Editing an antibody against a c-type cytochrome

The target was a c-type cytochrome from a Gammaproteobacteria bacterium: MAKKEPAPAAQPEPAPVAAPATAQPAGGGAELFVSKACSSCHGADANTPLMPAYPKLAGQNSQYLAQQMRDIKSGARNHGQTMVMKGVIAGVSDDEIQAIADWLGTL

The starting antibody Fv, numbered sequentially along each chain, was: VH: QVQLVESGGVVVQPGGSLRLSCAASGFTFDDDVMHWVRQAPGKGLEWVSLIMDILDYIHYSDSVKGRFTISRDNSKNSLYLQMNSLRTEDTALYYCAKIDPLRFAYFYLDAWGQGTLVTVSS VL: QSVLTQPPSASGTPGQRVTISCSGSSANIRYYFVNWYQHLPGTAPKLLIYSNNKRPSGVPDRFSGSKSGTSASLAISGLQSEDEADYYCAALERGEYHVFGGGTKLTVL

A model of the two together, with the target as the first chain:
Amino acid sequence: MAKKEPAPAAQPEPAPVAAPATAQPAGGGAELFVSKACSSCHGADANTPLMPAYPKLAGQNSQYLAQQMRDIKSGARNHGQTMVMKGVIAGVSDDEIQAIADWLGTL
Amino acid sequence: QVQLVESGGVVVQPGGSLRLSCAASGFTFDDDVMHWVRQAPGKGLEWVSLIMDILDYIHYSDSVKGRFTISRDNSKNSLYLQMNSLRTEDTALYYCAKIDPLRFAYFYLDAWGQGTLVTVSS
Amino acid sequence: QSVLTQPPSASGTPGQRVTISCSGSSANIRYYFVNWYQHLPGTAPKLLIYSNNKRPSGVPDRFSGSKSGTSASLAISGLQSEDEADYYCAALERGEYHVFGGGTKLTVL
């Protein structure tokens, strides 16, 4: 069936929120989302994408998100809209991708 | 070597218009995210605008939105800033700057020009 | 007025260590990367530190960056006369995209 785009960019103001407690199991997905620069384009809450035309990442299926990230990293998804994210995801290991995706799925 | 050379800065009256240019060399201009940053006299740096062809994306600071238009001509390796409805607070040294698209998410500028001075005064 | 607060000036003597602070908020430094620029008047600004603590090629290792909570710091060890310059922190702030600190003029005594 049609794949969901990982996330379009959005233009909301950054959320001036307290860091979410790392109440989730060990894996560090929330911390990795920030340290790997995902938050720059998707917002610290994963709910404020850089471009408003794209869906938010928060709450999407973990397996789907992990596969989308892997496809961008490998080049299986390779068009202009993914090039910026490919630069980010290139430095993210497969285990780190899974940790980020698992955290995103809990939102 | 990466070089960015701005030009077009002059003295202009409030309400006037001016177009700045930035000539680029030493990198793949078409792919790079191009920015304008300015520095008012005695003040710090202020980001103005960016353009990224890869995402078909342009963004402006609130201070210039609706008055300034960023554009580029890839065949001439040139970046432009059209400034309309100029105000005295637009007086500044205007820098051209850039980052490659693979590093855009890190929000830094790895090369800058030396700037062109715009003075808006009566 | 800058949303990132830096001291307007700093000073040190050759060989000393100097730090320059950058105070922000949850809208910027807490969740987004901090970068530092060196600006010698009359020249182009130069990227000094990116992604909180990384140095571009050609920047000496006596320059270092750090970040804790909503604050960042640039440290310059083994201070040299050529380090006399203006220093700016910068970060993403959503809604503005890029914000710069007000700048710190470093004087080498």

All structures and binding outcomes here were computed, and none was measured.

The first candidate combined heavy-chain Leu55Gln with light-chain Glu93Ile. Leu55, in CDR-H2, had rested against target Met51, Gln81 and Val84, while Glu93, in CDR-L3, had no steady contact. The pair was predicted to diminish binding relative to the starting design. No reliable pose emerged, so the contacts offered no explanation.

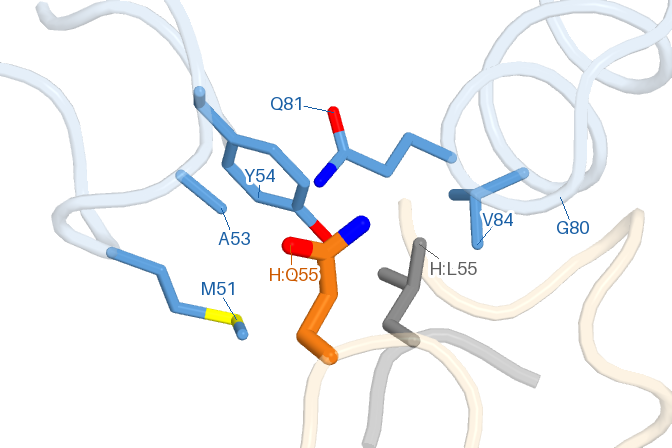
Heavy-chain Leu55Gln is shown near target Met51, Gln81 and Val84, with the old side chain gray, the new one orange and target residues blue. In every panel, a dashed line is a polar contact in that particular model; a bond that most other predictions lack is treated as absent in the text.

Light-chain Arg30Lys and Tyr97Asn came next. Arg30, in CDR-L1, had no regular partner on the target, and Tyr97, in CDR-L3, had leaned on target Leu50. Affinity was expected to fall sharply, and the antibody could not be placed with confidence. A small polar amide may be a poor substitute for a ring beside leucine.

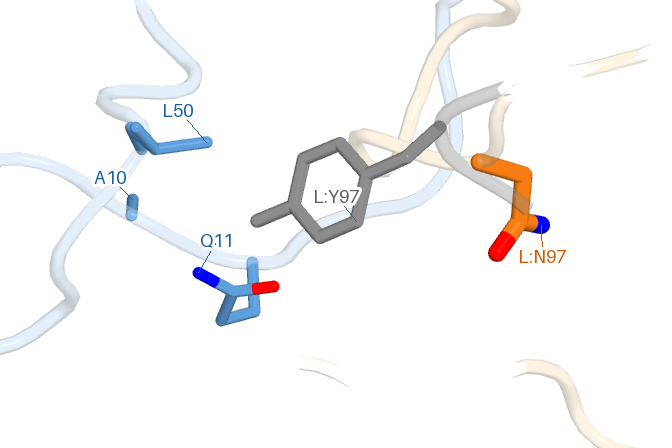
Light-chain Tyr97Asn is laid onto the earlier pose near target Leu50.

Another candidate paired heavy-chain Leu55Thr, at the contact with target Met51, Gln81 and Val84, with light-chain Gly95Gln, at a CDR-L3 position lacking steady contact. These edits were expected to reduce affinity. The pose was uncertain, but threonine may have been too short, or the loop may have needed glycine's flexibility.

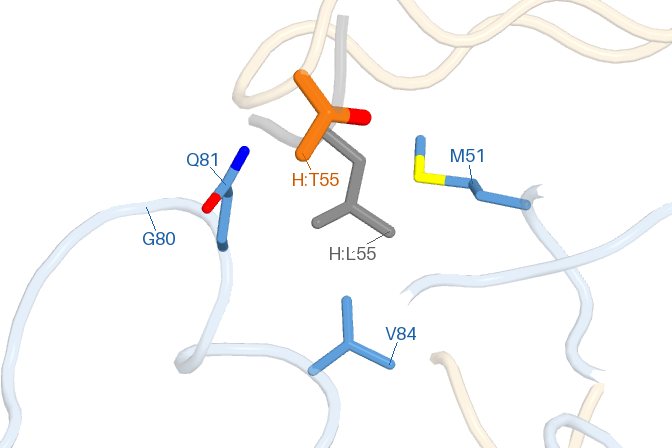
Heavy-chain Leu55Thr is laid onto the earlier pose near target Met51, Gln81 and Val84.

In CDR-H3, heavy-chain Leu102Phe was tried with Ala105Pro. Leu102 had lain against target Met83 and Gly87, and the backbone of Ala105 had hydrogen-bonded to target Ser40. The combination was predicted to diminish binding greatly, and it gave no dependable pose. Proline restricts the backbone and cannot donate a hydrogen bond, while phenylalanine may have crowded the target helix.

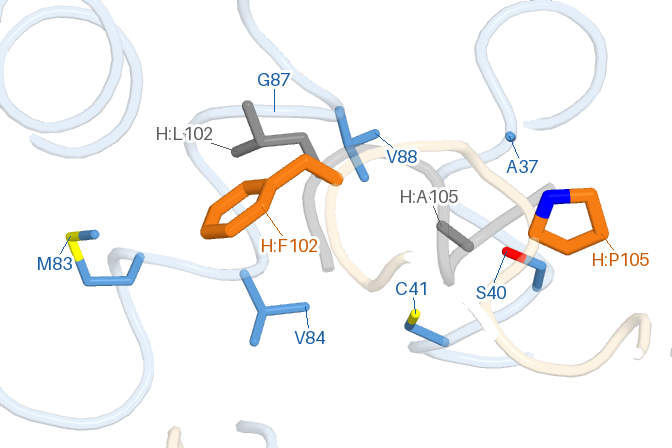
Heavy-chain Leu102Phe and Ala105Pro are shown with target Ser40, Met83 and Gly87.

Heavy-chain Leu55Tyr, again beside target Met51, Gln81 and Val84, accompanied light-chain Tyr31Leu. Tyr31, in CDR-L1, had touched target Ala19 and Ala44, hydrogen-bonded to the backbone of Ala18, and bonded to Ser39 through its own backbone. A large drop in affinity was predicted. With no trustworthy pose, either a bulky ring at position 55 or the loss of one at position 31 could have been responsible.

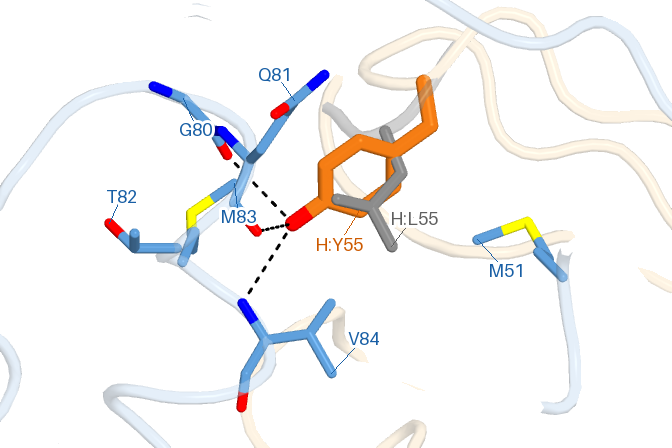
Heavy-chain Leu55Tyr is shown near target Met51, Gln81 and Val84.

The next edits were heavy-chain Ala105Ser, at the backbone bond to target Ser40, and light-chain Phe33Leu, where a CDR-L1 ring had covered target Ser35 and Ala37. Together they were predicted to diminish binding, so the starting design stayed in place. The model settled on no clear pose, leaving the cause open.

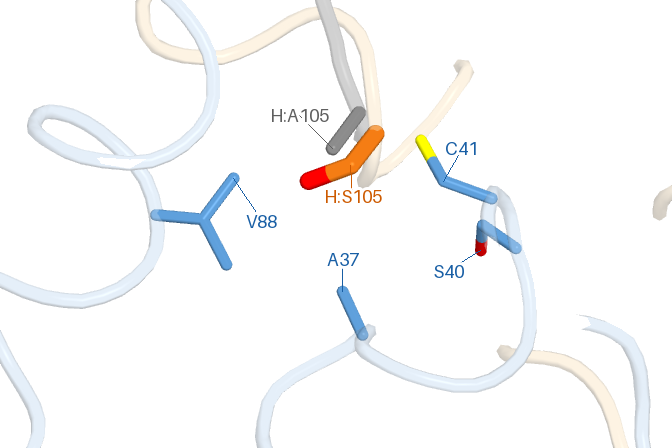
Heavy-chain Ala105Ser is shown near target Ala37, Ser40 and Cys41.

Light-chain Phe33Leu, facing target Ser35 and Ala37, was then combined with heavy-chain Leu55Met, facing target Met51, Gln81 and Val84. This candidate was predicted to boost binding and became the best design so far. Leu33 kept the ring's partners, and Met55 added target Tyr54 to the leucine's, plausibly because its flexible chain reached farther. The pose shifted, and light-chain Arg94 lost its hydrogen bond to the target Ser40 backbone. Since Leu33 was tolerated here, suspicion for the preceding result leaned toward Ser105.

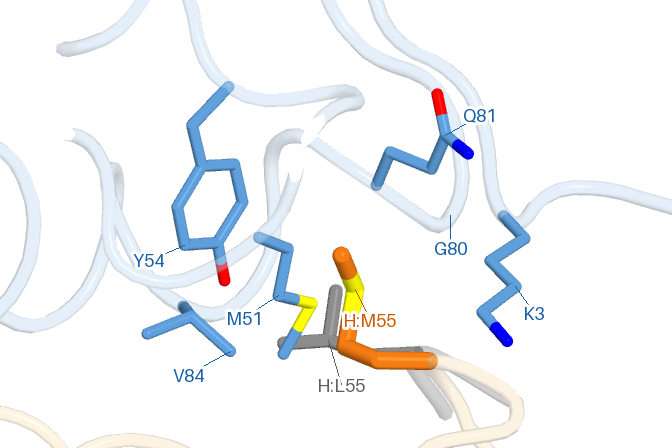
Heavy-chain Leu55Met is shown with target Met51, Tyr54, Gln81 and Val84.

On that background, heavy-chain Asp56Trp was paired with light-chain Tyr31Gln. Asp56 had no steady contact, and Tyr31 now touched target Val17 and Ala44 while bonding to Ser39. Affinity was expected to decline. Trp56 found no partner, and Gln31 retained Ser39 and Ala44 but not Val17. The pose moved, costing the hydrogen bonds from light-chain Tyr32 and Arg94 to the backbones of target Ala44 and Pro49, respectively. The ring at position 31 may have helped seat these loops.

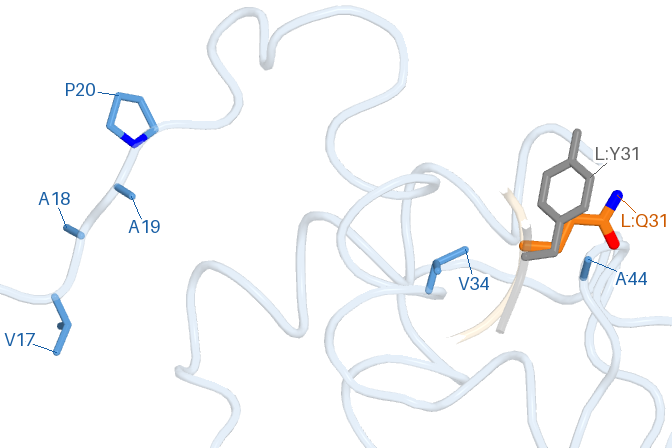
Light-chain Tyr31Gln is shown near target Val17 and Ala44.

Heavy-chain Met55Gln and Phe107Met followed. Met55 had contacted target Met51, Tyr54, Gln81 and Val84, and Phe107, in CDR-H3, had sat against target Ser40. The pair was expected to enhance affinity, and both edits were carried forward. In a shifted pose, Met107 still met Ser40, while Gln55 kept methionine's partners and hydrogen-bonded to the backbone of target Gln81. Glutamine offers similar reach with a polar tip. It had fared worse in the first candidate, so its value probably depended on the accompanying residues.

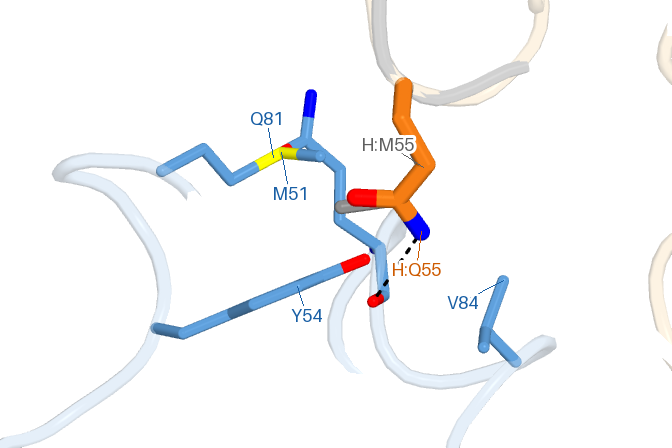
Heavy-chain Met55Gln is shown with target Met51, Tyr54, Gln81 and Val84, with the old binder laid onto the new pose.

The following candidate carried light-chain Tyr50Leu and Arg94Glu. Tyr50 was a framework residue without steady contact. Arg94, in CDR-L3, had touched target Leu50 and hydrogen-bonded to the backbones of target Thr48 and Pro49. The edits were predicted to boost binding, making this the best design so far. Yet the new leucine had no partner, Glu94 only grazed target Ala44, and heavy-chain Trp or Tyr contacts did not grow: Tyr57 lost target Leu50 as the pose shifted. The contacts did not explain the gain.

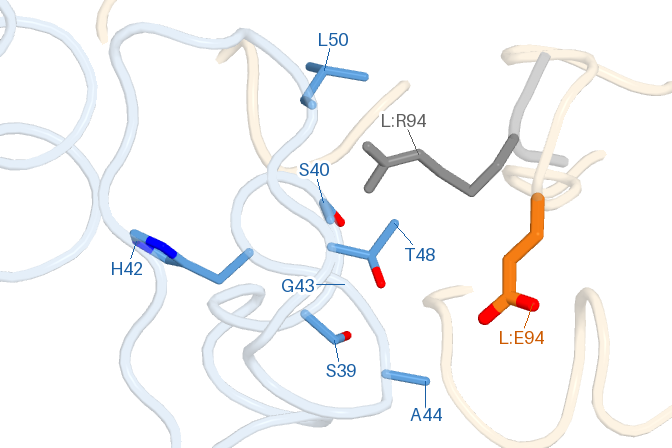
Light-chain Arg94Glu is shown near target Ala44, Thr48 and Leu50.

Heavy-chain Tyr106Phe was next tested with light-chain Tyr32Ile. Tyr106, in CDR-H3, had touched target Ala37. Tyr32, in CDR-L1, had lain across target Ser39 and Ser40 and hydrogen-bonded to the Ala44 backbone. Predicted binding fell steeply, and no credible pose remained. Isoleucine has neither ring nor hydroxyl, making position 32 the likelier cause, although the hydroxyl of Tyr106 may also have mattered.

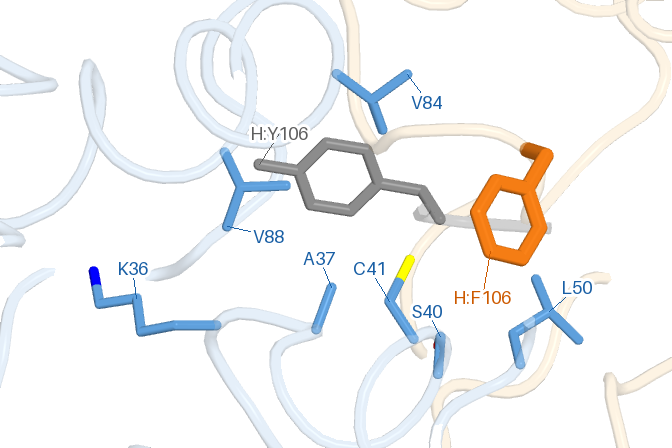
Heavy-chain Tyr106Phe is laid onto the earlier pose near target Lys36, Ala37 and Ser40.

Heavy-chain Phe104Leu came with light-chain Arg55Leu. Phe104, in CDR-H3, had bridged target Leu50 and Val84, whereas Arg55, in CDR-L2, had no lasting contact. This candidate was expected to reduce affinity. The light-chain leucine engaged nothing, and Leu104 only brushed target Tyr54 and Val84. As the pose shifted, heavy-chain Ile54 and Pro101 lost target Met83, and Gln55 lost Val84. Leucine was probably too small to span this nonpolar patch.

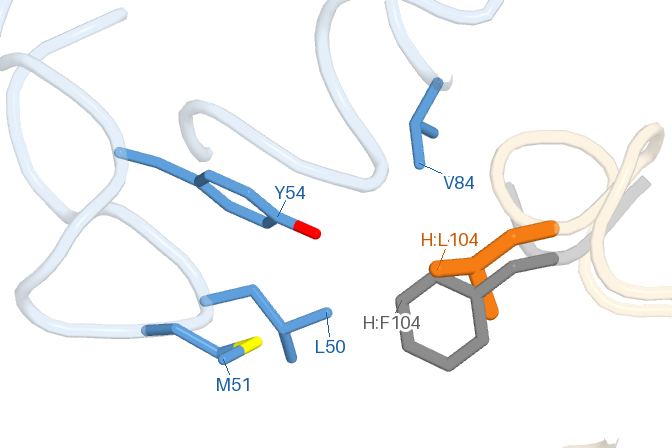
Heavy-chain Phe104Leu is shown with target Leu50, Tyr54 and Val84.

Heavy-chain Pro101Thr was combined with light-chain Leu50Tyr, which restored the original residue at a position without steady contact. Pro101, in CDR-H3, had pressed against target Met83. The pair was predicted to diminish binding substantially. Tyr50 again had no partner, Thr101 barely reached target Val84, and heavy-chain Ile54 also lost Met83. Proline's rigid ring may have shaped a seat for that methionine, though the reversal could have contributed.

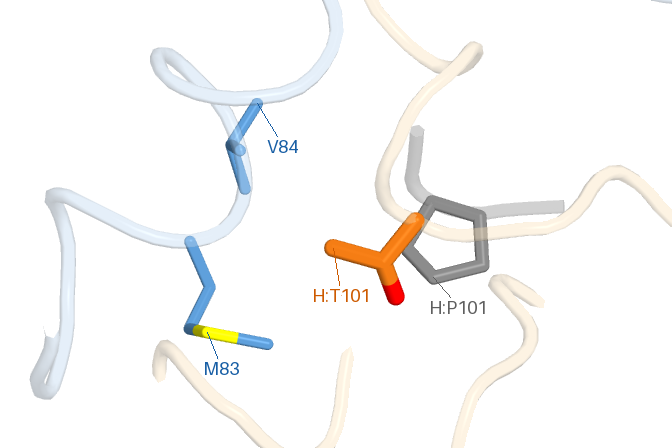
Heavy-chain Pro101Thr is shown near target Met83 and Val84.

Another candidate joined heavy-chain Ala105Gly, at the backbone bond to target Ser40, with light-chain Leu33Asn, where leucine had covered target Ser35 and Ala37. Expected affinity dropped sharply. Gly105 kept the bond, and Asn33 hydrogen-bonded to the Ser35 backbone but gave up the packing. The new bond may not have repaid the lost nonpolar contact, and glycine may have loosened CDR-H3.

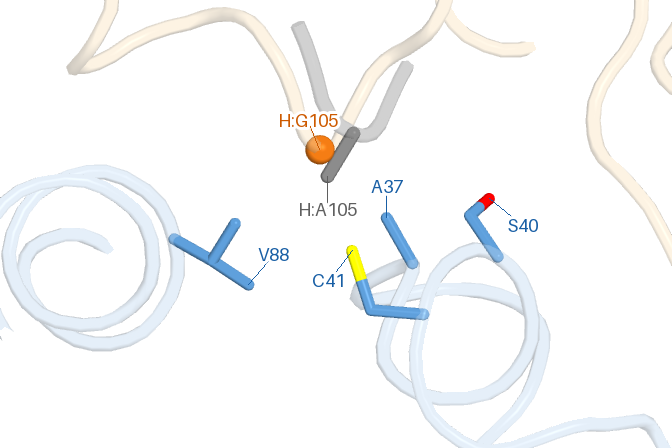
Heavy-chain Ala105Gly is shown near target Ala37, Ser40 and Cys41.

Light-chain Ser51Asp and Tyr97Gln were then tried together. Ser51, in CDR-L2, had no consistent contact, and Tyr97 still rested on target Leu50. They were expected to reduce affinity markedly, and the pose could not be resolved. As with asparagine earlier, an amide at position 97 may have suited the leucine poorly, though the added charge was not tested separately.

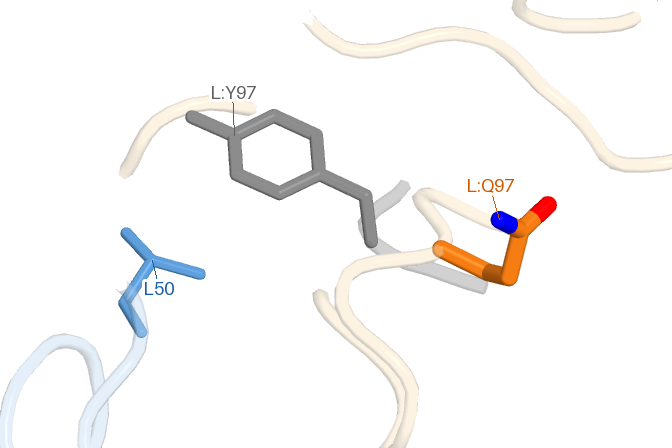
Light-chain Tyr97Gln is laid onto the earlier pose beside target Leu50.

Heavy-chain Tyr57Trp was paired with light-chain Tyr97Phe. Tyr57, in CDR-H2, had by now touched only target Met51, while Tyr97 had met target Leu50. The combination was predicted to boost binding, and both edits were kept. Trp57 reached target Leu50 as well as Met51, and Phe97 held its contact with Leu50. A broader ring on one side and a less polar ring on the other plausibly enclosed that leucine better.

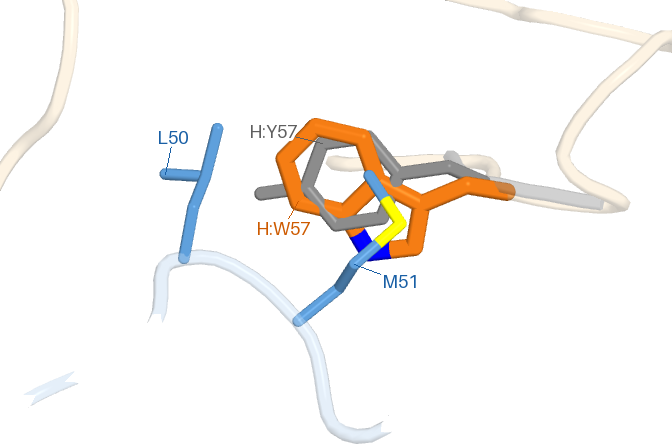
Heavy-chain Tyr57Trp is shown with target Leu50 and Met51.

That candidate was the best overall, with a confidently modelled interface and far stronger predicted binding than the start. It carried heavy-chain Leu55Gln, Tyr57Trp and Phe107Met, and light-chain Phe33Leu, Tyr50Leu, Arg94Glu and Tyr97Phe.

Its sequence was: VH: QVQLVESGGVVVQPGGSLRLSCAASGFTFDDDVMHWVRQAPGKGLEWVSLIMDIQDWIHYSDSVKGRFTISRDNSKNSLYLQMNSLRTEDTALYYCAKIDPLRFAYMYLDAWGQGTLVTVSS VL: QSVLTQPPSASGTPGQRVTISCSGSSANIRYYLVNWYQHLPGTAPKLLILSNNKRPSGVPDRFSGSKSGTSASLAISGLQSEDEADYYCAALEEGEFHVFGGGTKLTVL

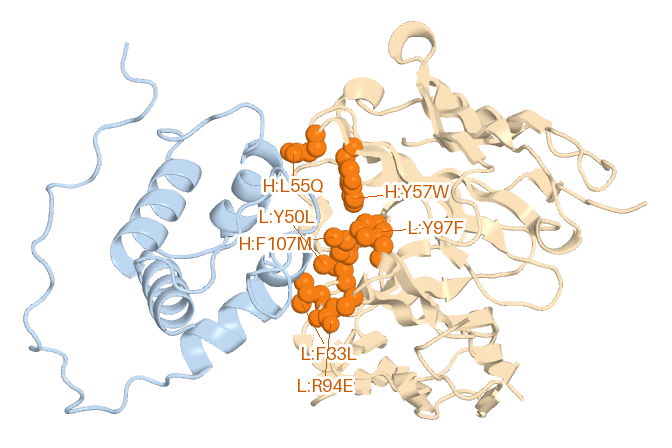
The final complex is shown with the target pale blue, the binder pale orange and side chains that differ from the start as orange spheres.

Because the edits came in pairs, the preferences of single positions remained inferences. The predictions favored aromatic rings around target Leu50, supplied by heavy-chain Trp57 and Phe104 and light-chain Phe97, and nonpolar packing on target Met83 from heavy-chain Ile54, Pro101 and Leu102. Heavy-chain position 55 seemed to suit a long, flexible methionine or, in the right setting, glutamine against target Met51, Tyr54 and Val84. The glutamine's hydrogen bond did not persist in the final model.

Around target Ser39, Ser40 and Ala44, the predictions favored keeping light-chain Tyr31 and Tyr32 and heavy-chain Ala105 with their hydrogen bonds, with heavy-chain Met107 and light-chain Leu92 alongside. Target Ala37 was best served by heavy-chain Tyr106 and a nonpolar residue at light-chain position 33. The predictions argued against amides at light-chain positions 33 and 97, shrinking heavy-chain Phe104, and replacing heavy-chain Pro101 or Ala105.